Biochemist: The target is an EthD family reductase: MIKIVALLKRRPDVTLEQFCSYYEHHHAALFARSIPPDVAAAVKHYVQNHAVRLGRSTSDPPYDCVTEIGFDDLAGMQRWTNWYLGEDGKVLRDDEETFMDTGARVVIVTDERNIGVNR

The starting binder is an antibody Fv: VH: EVQLVESGGGLVQPGGSLRLSCAASGFTFSRYYMNWVRQAPGKGLEWVSWINFNGSRKYYADSVKGRFTISRDNAKNSLSLQMNSLRDEDTAVYYCARIRPGPFPDNSGVWGQGTTVTVSS VL: DIQMTQSPSSVSASVGDRVTITCRASQGIGTRLAWYQQKPGKAPKFLIYAASNLESGVPSRFSGSGSGTDFTLTISSLQPEDFATYYCLQLFSVRKTFGGGTKVEIK

Structure prediction before any mutation:
Amino acid sequence: MIKIVALLKRRPDVTLEQFCSYYEHHHAALFARSIPPDVAAAVKHYVQNHAVRLGRSTSDPPYDCVTEIGFDDLAGMQRWTNWYLGEDGKVLRDDEETFMDTGARVVIVTDERNIGVNR
Amino acid sequence: EVQLVESGGGLVQPGGSLRLSCAASGFTFSRYYMNWVRQAPGKGLEWVSWINFNGSRKYYADSVKGRFTISRDNAKNSLSLQMNSLRDEDTAVYYCARIRPGPFPDNSGVWGQGTTVTVSS
Amino acid sequence: DIQMTQSPSSVSASVGDRVTITCRASQGIGTRLAWYQQKPGKAPKFLIYAASNLESGVPSRFSGSGSGTDFTLTISSLQPEDFATYYCLQLFSVRKTFGGGTKVEIK
């Protein structure tokens, strides 16, 4: 599976609780209603991994969320990228400015390797 | 007390330049995105420019793009607007504003009292 | 840019009247709309965030509603201190835009 992996930080004027709630409920809903059917068909995986603070750590995690968007192949990823970076994706990019530090965002395109330890 | 105080307004000829300043106090300035908003005499409010918390990203209204430059100095708790190639239509009261995006309560709507810029030949 | 069409441009009203102001966006903005009050010679005062939520210290006679493209600010019983100009502001885009304003005047 080809995955876009995005490492996200919140705006410093947004609390962690506000970031997590908005991202999961409001931004994800905007994503779902804004995505064209042909692009939606290419998205096989969408997961938000919200960082947890470990009990011994005195510092914040380096990122607040790691988002995965998965596709069967590079062609599917390209359909998503063309939409997201195009005119019609502006609705999502504008919404991101309201709760995340987009300047600190790191995006990696990955080829997922499932290492089955029980199979 | 949360406070924003603008300065640097004045009378200037068309084609001239002016630098506005905004002093912030009573809050952690380096955590907040900042805006300039202007109001021409007898007119409504017009958004001018926006800068993120560390100054790495900036946006401008089309009417001022290429002529105005927003900047900030987080060590001095100051916001600035460099205005070049001034025109008659830039005549306005200029407000420094801390405007938080709409879905979140608290820390919204902190505005200065404004500084007046008059562009006149 | 997202155009904000505000109406009416002015309202003549008496103390105790119900006043309704509308704002229309040229595209869907969800609930990313704020309302401001401005009195002559003063900076704008923030009233409502996210279309319908009152800012702290704003009297309960103010209410907002709407989502998508059509939004309403209502003052249920106008008070003497409510005579002012009211503006909507879209916060959906980083390039913010205000409505043209509605002046509420004493009759």

How does it sit?

Structural biologist: Structures and outcomes here are all computed, so they are plausible but unmeasured. Numbering runs sequentially along each chain. Binder residues carry HC or LC, for heavy or light chain; the rest are the target's.

HC F104 nestles against target V14, Q18, Y22 and F99, while heavy-chain loops cover R11 to D13. HC R57 forms a salt bridge with E97, and LC R32 with D95.

Biochemist: What happens with HC R31→K + LC G30→D?

Structural biologist: HC R31 rests on target P12 and hydrogen-bonds to its backbone; LC G30 has no steady partner. The variant is predicted to bind more tightly and becomes the baseline. Lysine keeps only the packing, while aspartate pairs with target R33. That salt bridge may explain the gain, though neither change is isolated.

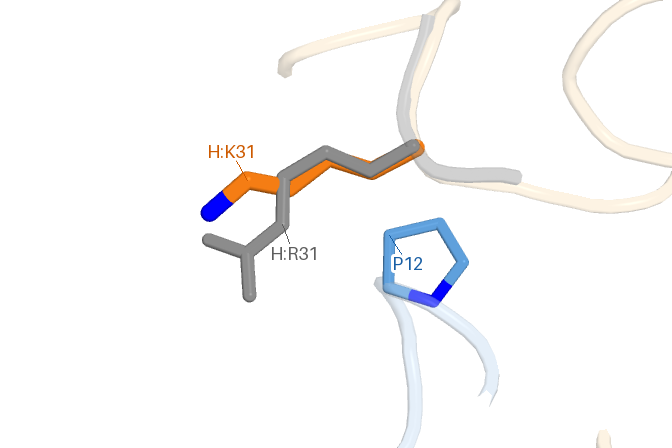
HC R31→K beside target P12, with the old side chain gray, the new one orange and target residues blue. In every panel, a dashed line is a polar contact in that particular model; some don't hold up in repeat predictions, and the text doesn't count them.

Biochemist: And HC K31→I + HC P101→Y?

Structural biologist: The old residues touch target P12 and R11, respectively. This variant is predicted to bind far more weakly, with no reliable pose. Tyrosine may not fit the space or loop shape that proline does.

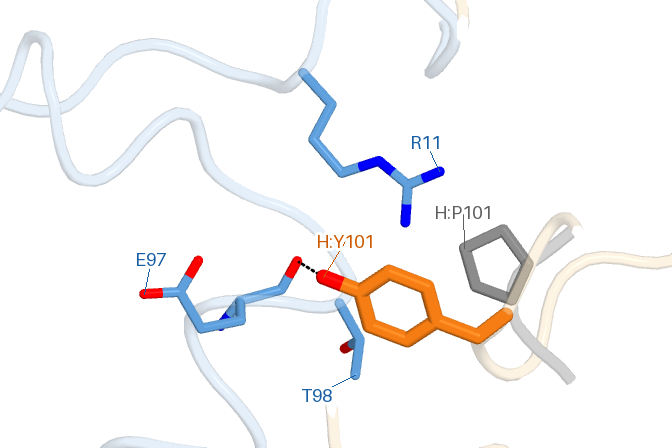
HC P101→Y with target R11, E97 and T98.

Biochemist: What about LC R32→G?

Structural biologist: The arginine pairs with target D95, hydrogen-bonds to Y22 and lies against T98. Without it, the design is predicted to bind more weakly. Glycine replaces none of these contacts, and a new hydrogen bond from LC D30 to H26 apparently cannot compensate.

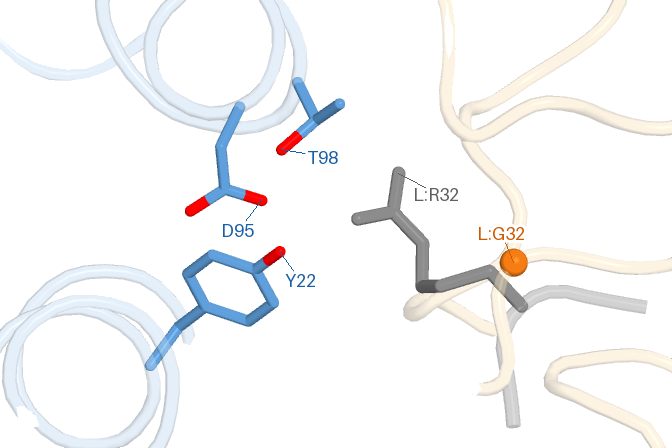
LC R32→G with target Y22, D95 and T98.

Biochemist: HC Y32→R + HC P105→G?

Structural biologist: The tyrosine leans on target D13; the proline grazes Q18. The variant is predicted to bind more weakly. Arginine forms a salt bridge with D13 and hydrogen bonds appear elsewhere, but HC P101 loses its packing against R11, as does LC V94 against D94. Glycine, which makes no steady contact, may loosen the loop.

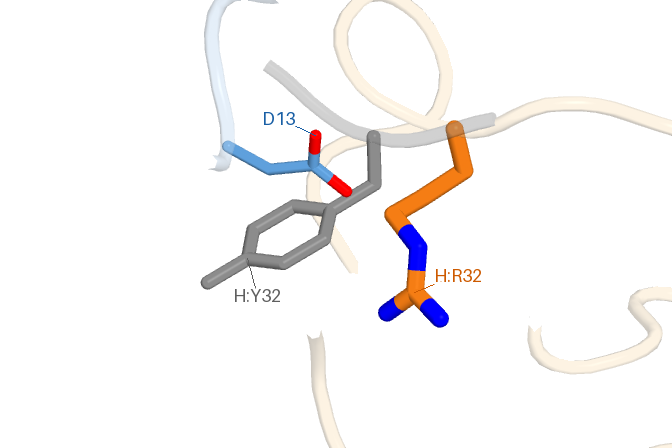
HC Y32→R beside target D13.

Biochemist: How does HC R57→N + LC R32→I fare?

Structural biologist: These arginines form salt bridges with target E97 and D95 and hydrogen bonds with T102 and Y22. Predicted binding is far weaker, and no dependable pose emerges. Removing two positive charges facing an acidic stretch is a plausible cause.

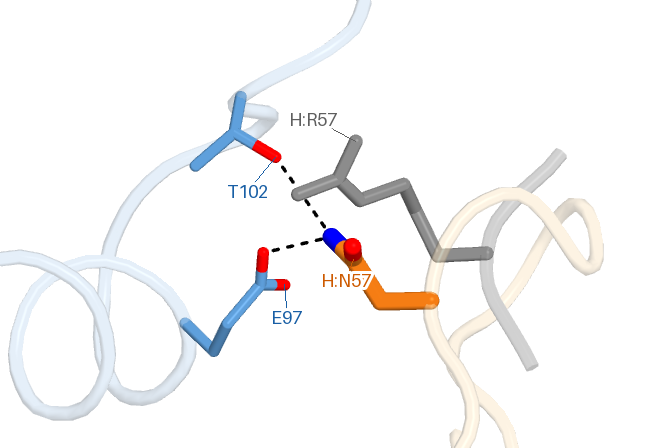
HC R57→N with target E97 and T102.

Biochemist: And HC Y33→G + LC D30→L?

Structural biologist: HC Y33 lies against target R11, and LC D30 pairs with target R33. The variant is predicted to bind far more weakly. Its placement is uncertain, but losing both an aromatic surface and a charge pair could explain the drop.

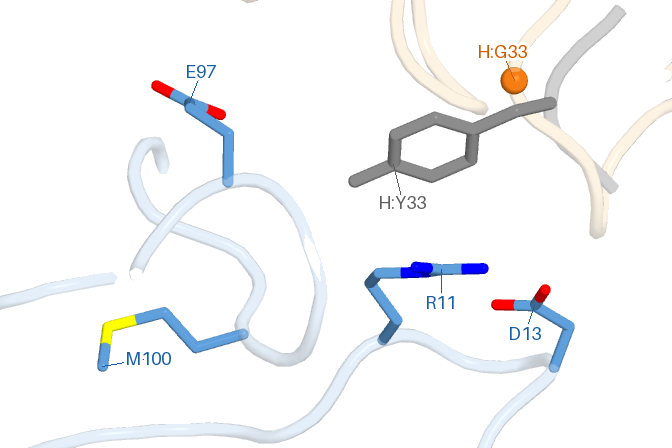
HC Y33→G with target R11, D13, E97 and M100.

Biochemist: What about HC R57→N + LC V94→K?

Structural biologist: The arginine engages target E97 and T102; the valine rests against D94 and E97. This design is predicted to bind more weakly. Asparagine only brushes the arginine's partners, and lysine keeps just E97. HC W50 loses its packing on E97, though HC R100 gains a hydrogen bond to Q18. A looser hold around E97 may be responsible.

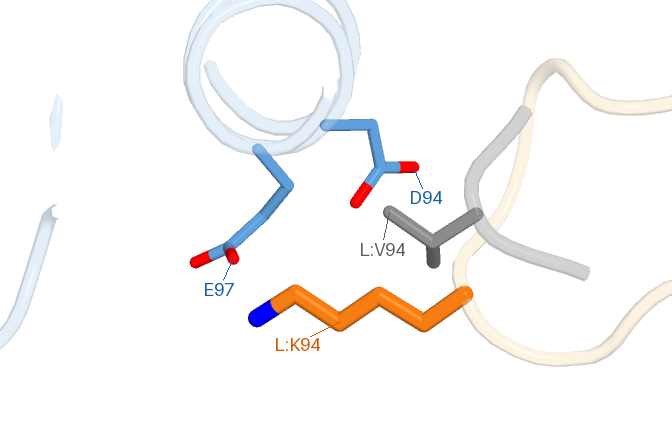
LC V94→K with target D94 and E97.

Biochemist: What does HC Y32→F do?

Structural biologist: The tyrosine sits against target D13. With phenylalanine, the design is predicted to bind more tightly, so this joins the baseline. The ring still meets D13, suggesting the hydroxyl is dispensable. LC S93 gains a hydrogen bond to D94, but that also appears in the variant containing HC Y32→R, so the contacts don't fully explain the gain.

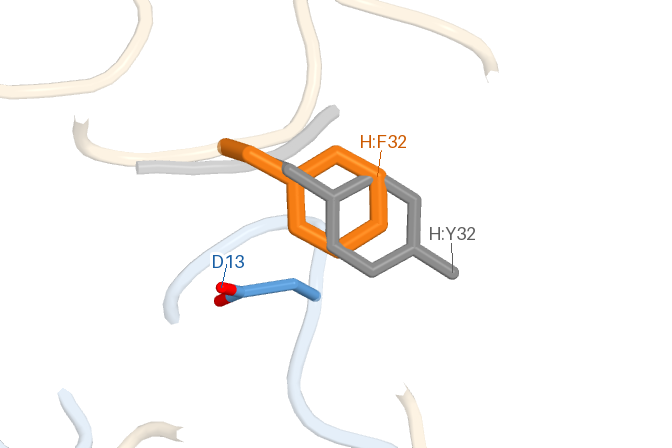
HC Y32→F beside target D13.

Biochemist: HC F32→N + HC F104→N?

Structural biologist: HC F32 covers target D13, and HC F104 sits among V14, Q18, Y22 and F99. The variant is predicted to bind far more weakly and cannot be placed reliably. Small polar side chains probably cannot replace the rings' packing, especially in that largely hydrophobic patch.

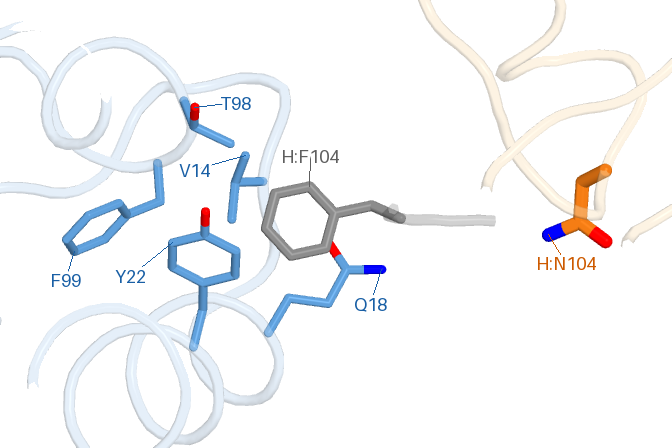
HC F104→N, laid onto the earlier design's pose, with target V14, Q18, Y22, T98 and F99.

Biochemist: How about HC F53→H + HC R57→K?

Structural biologist: The phenylalanine touches target P12 and D101; the arginine bonds with E97 and T102. The design is predicted to bind more tightly, and both changes enter the baseline. Histidine keeps the packing and adds a hydrogen bond to D101, while lysine lies against T102 without the salt bridge. The new bond may outweigh that loss, but neither change appears alone.

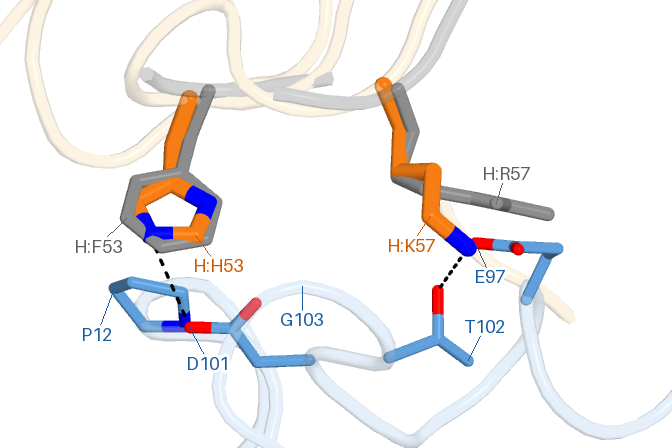
HC F53→H + HC R57→K with target P12, E97, D101, T102 and G103.

Biochemist: And LC V94→A?

Structural biologist: The valine packs against target D94 and E97, and its backbone hydrogen-bonds to D94. This variant is predicted to bind far more weakly. Alanine retains only the D94 packing, and LC S93 loses a hydrogen bond to K90. Valine's branched shape may help seat this loop against the helix.

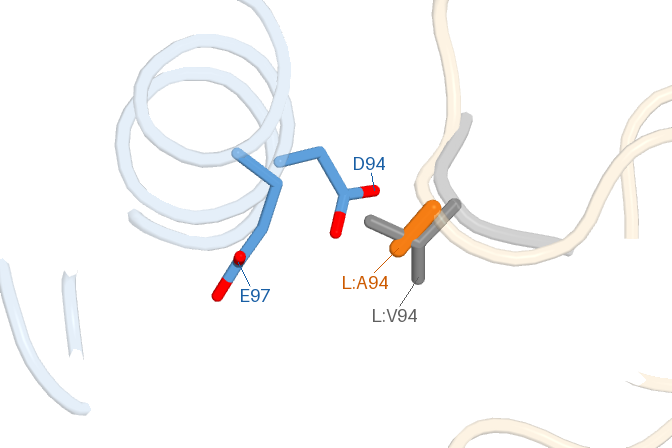
LC V94→A with target D94 and E97.

Biochemist: What does HC K57→L do?

Structural biologist: The lysine lies along target T102. With leucine, predicted binding is weaker. It only skims E97 and T102, suggesting that reach, positive charge or both matter here.

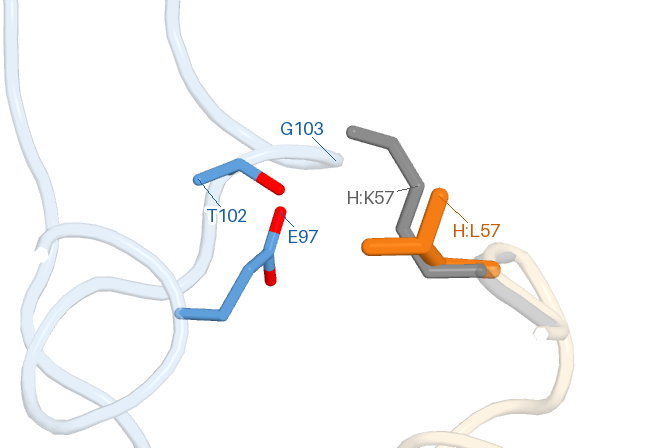
HC K57→L with target E97, T102 and G103.

Biochemist: HC S108→K + LC V94→A?

Structural biologist: The serine has no steady partner, while the valine meets target D94 and E97. The variant is predicted to bind more weakly. Lysine finds no partner either, and alanine keeps only the backbone bond to D94. Lost valine packing probably contributes, although LC R32 gains packing against Y22.

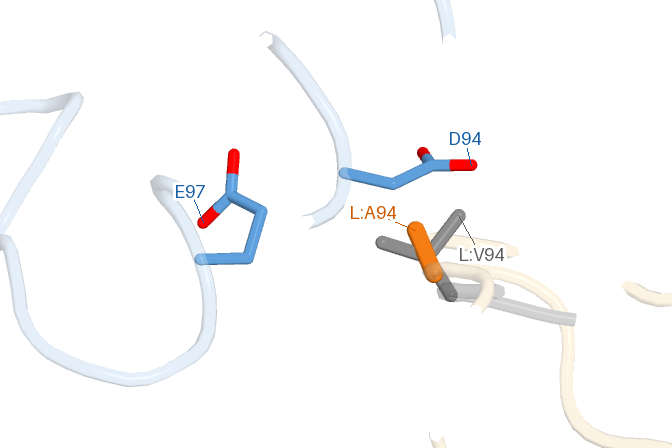
LC V94→A beside target D94 and E97.

Biochemist: And HC N107→Q + LC V94→A?

Structural biologist: The asparagine hydrogen-bonds to target D13's backbone; the valine again contacts D94 and E97. Binding is predicted to be weaker. Glutamine loses that bond, alanine scarcely reaches D94 and E97, and LC S93 loses its bonds to K90 and D94. These losses likely outweigh new LC R32 packing on Y22. The contacts don't clearly explain why this variant and the previous one suffer less than alanine alone.

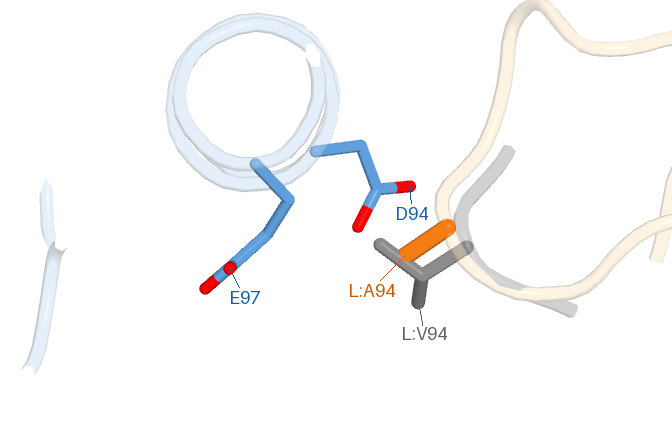
LC V94→A near target D94 and E97.

Biochemist: What about HC P105→K + LC V94→A?

Structural biologist: The proline grazes target Q18, and the valine holds D94 and E97. This design is predicted to bind far more weakly. Lysine makes no steady contact, alanine merely brushes D94, LC R32 lets go of T98, and LC S93 loses its bond to K90. The alanine could account for much of this, given its effect alone.

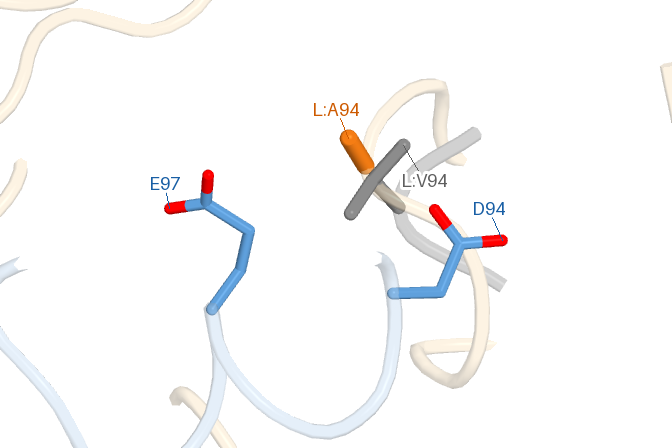
LC V94→A alongside target D94 and E97.

Biochemist: How does HC F32→Y + HC P101→F fare?

Structural biologist: Both old residues touch target D13, and the proline also meets V14. Predicted binding is far weaker. Tyrosine hardly reaches D13, while phenylalanine lies against E97 and T98 and makes a backbone hydrogen bond to R11. HC R100 gains bonds to D13 but approaches the like-charged R11. HC W50, HC D106 and HC N107 lose contacts with E97, Q18 and D13, respectively, suggesting that the bulky ring rearranges the loop.

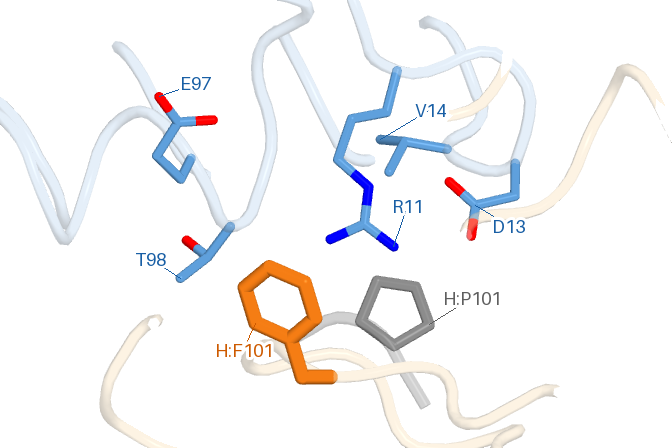
HC P101→F with target R11, D13, V14, E97 and T98.

Biochemist: Which design is best overall?

Structural biologist: The one carrying HC R31→K + HC Y32→F + HC F53→H + HC R57→K + LC G30→D. It is predicted to bind far more tightly than the start, with a confidently modelled interface: VH: EVQLVESGGGLVQPGGSLRLSCAASGFTFSKFYMNWVRQAPGKGLEWVSWINHNGSKKYYADSVKGRFTISRDNAKNSLSLQMNSLRDEDTAVYYCARIRPGPFPDNSGVWGQGTTVTVSS VL: DIQMTQSPSSVSASVGDRVTITCRASQGIDTRLAWYQQKPGKAPKFLIYAASNLESGVPSRFSGSGSGTDFTLTISSLQPEDFATYYCLQLFSVRKTFGGGTKVEIK

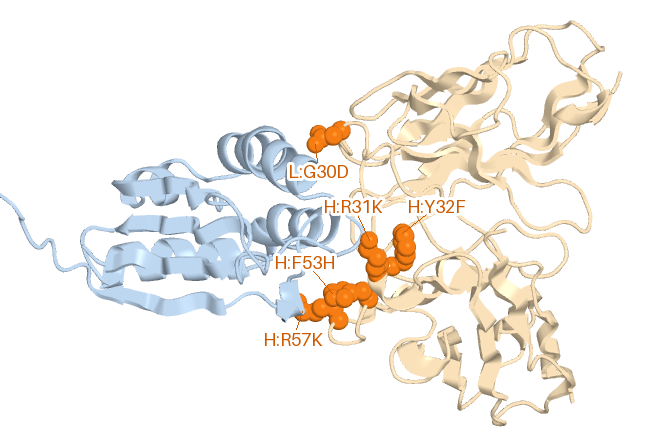
The final complex, with the target pale blue, the binder pale orange and side chains that differ from the start as orange spheres.

Biochemist: So what does this target want from a binder?

Structural biologist: The predictions favor an aromatic HC F104 in the patch around target Y22 and F99, with HC F32 and HC Y33 covering D13 and R11. They favor complementary charges, LC R32 against D95 and LC D30 against R33, and the branched LC V94 against D94 and E97. Near D101 and T102, they prefer the hydrogen-bonding ring of HC H53 together with the long, basic HC K57.

They argue against stripping the side chain from LC R32, shrinking LC V94 or replacing HC K57 with leucine. Bulky rings in place of HC P101 also look unfavorable, though they appear only alongside other changes.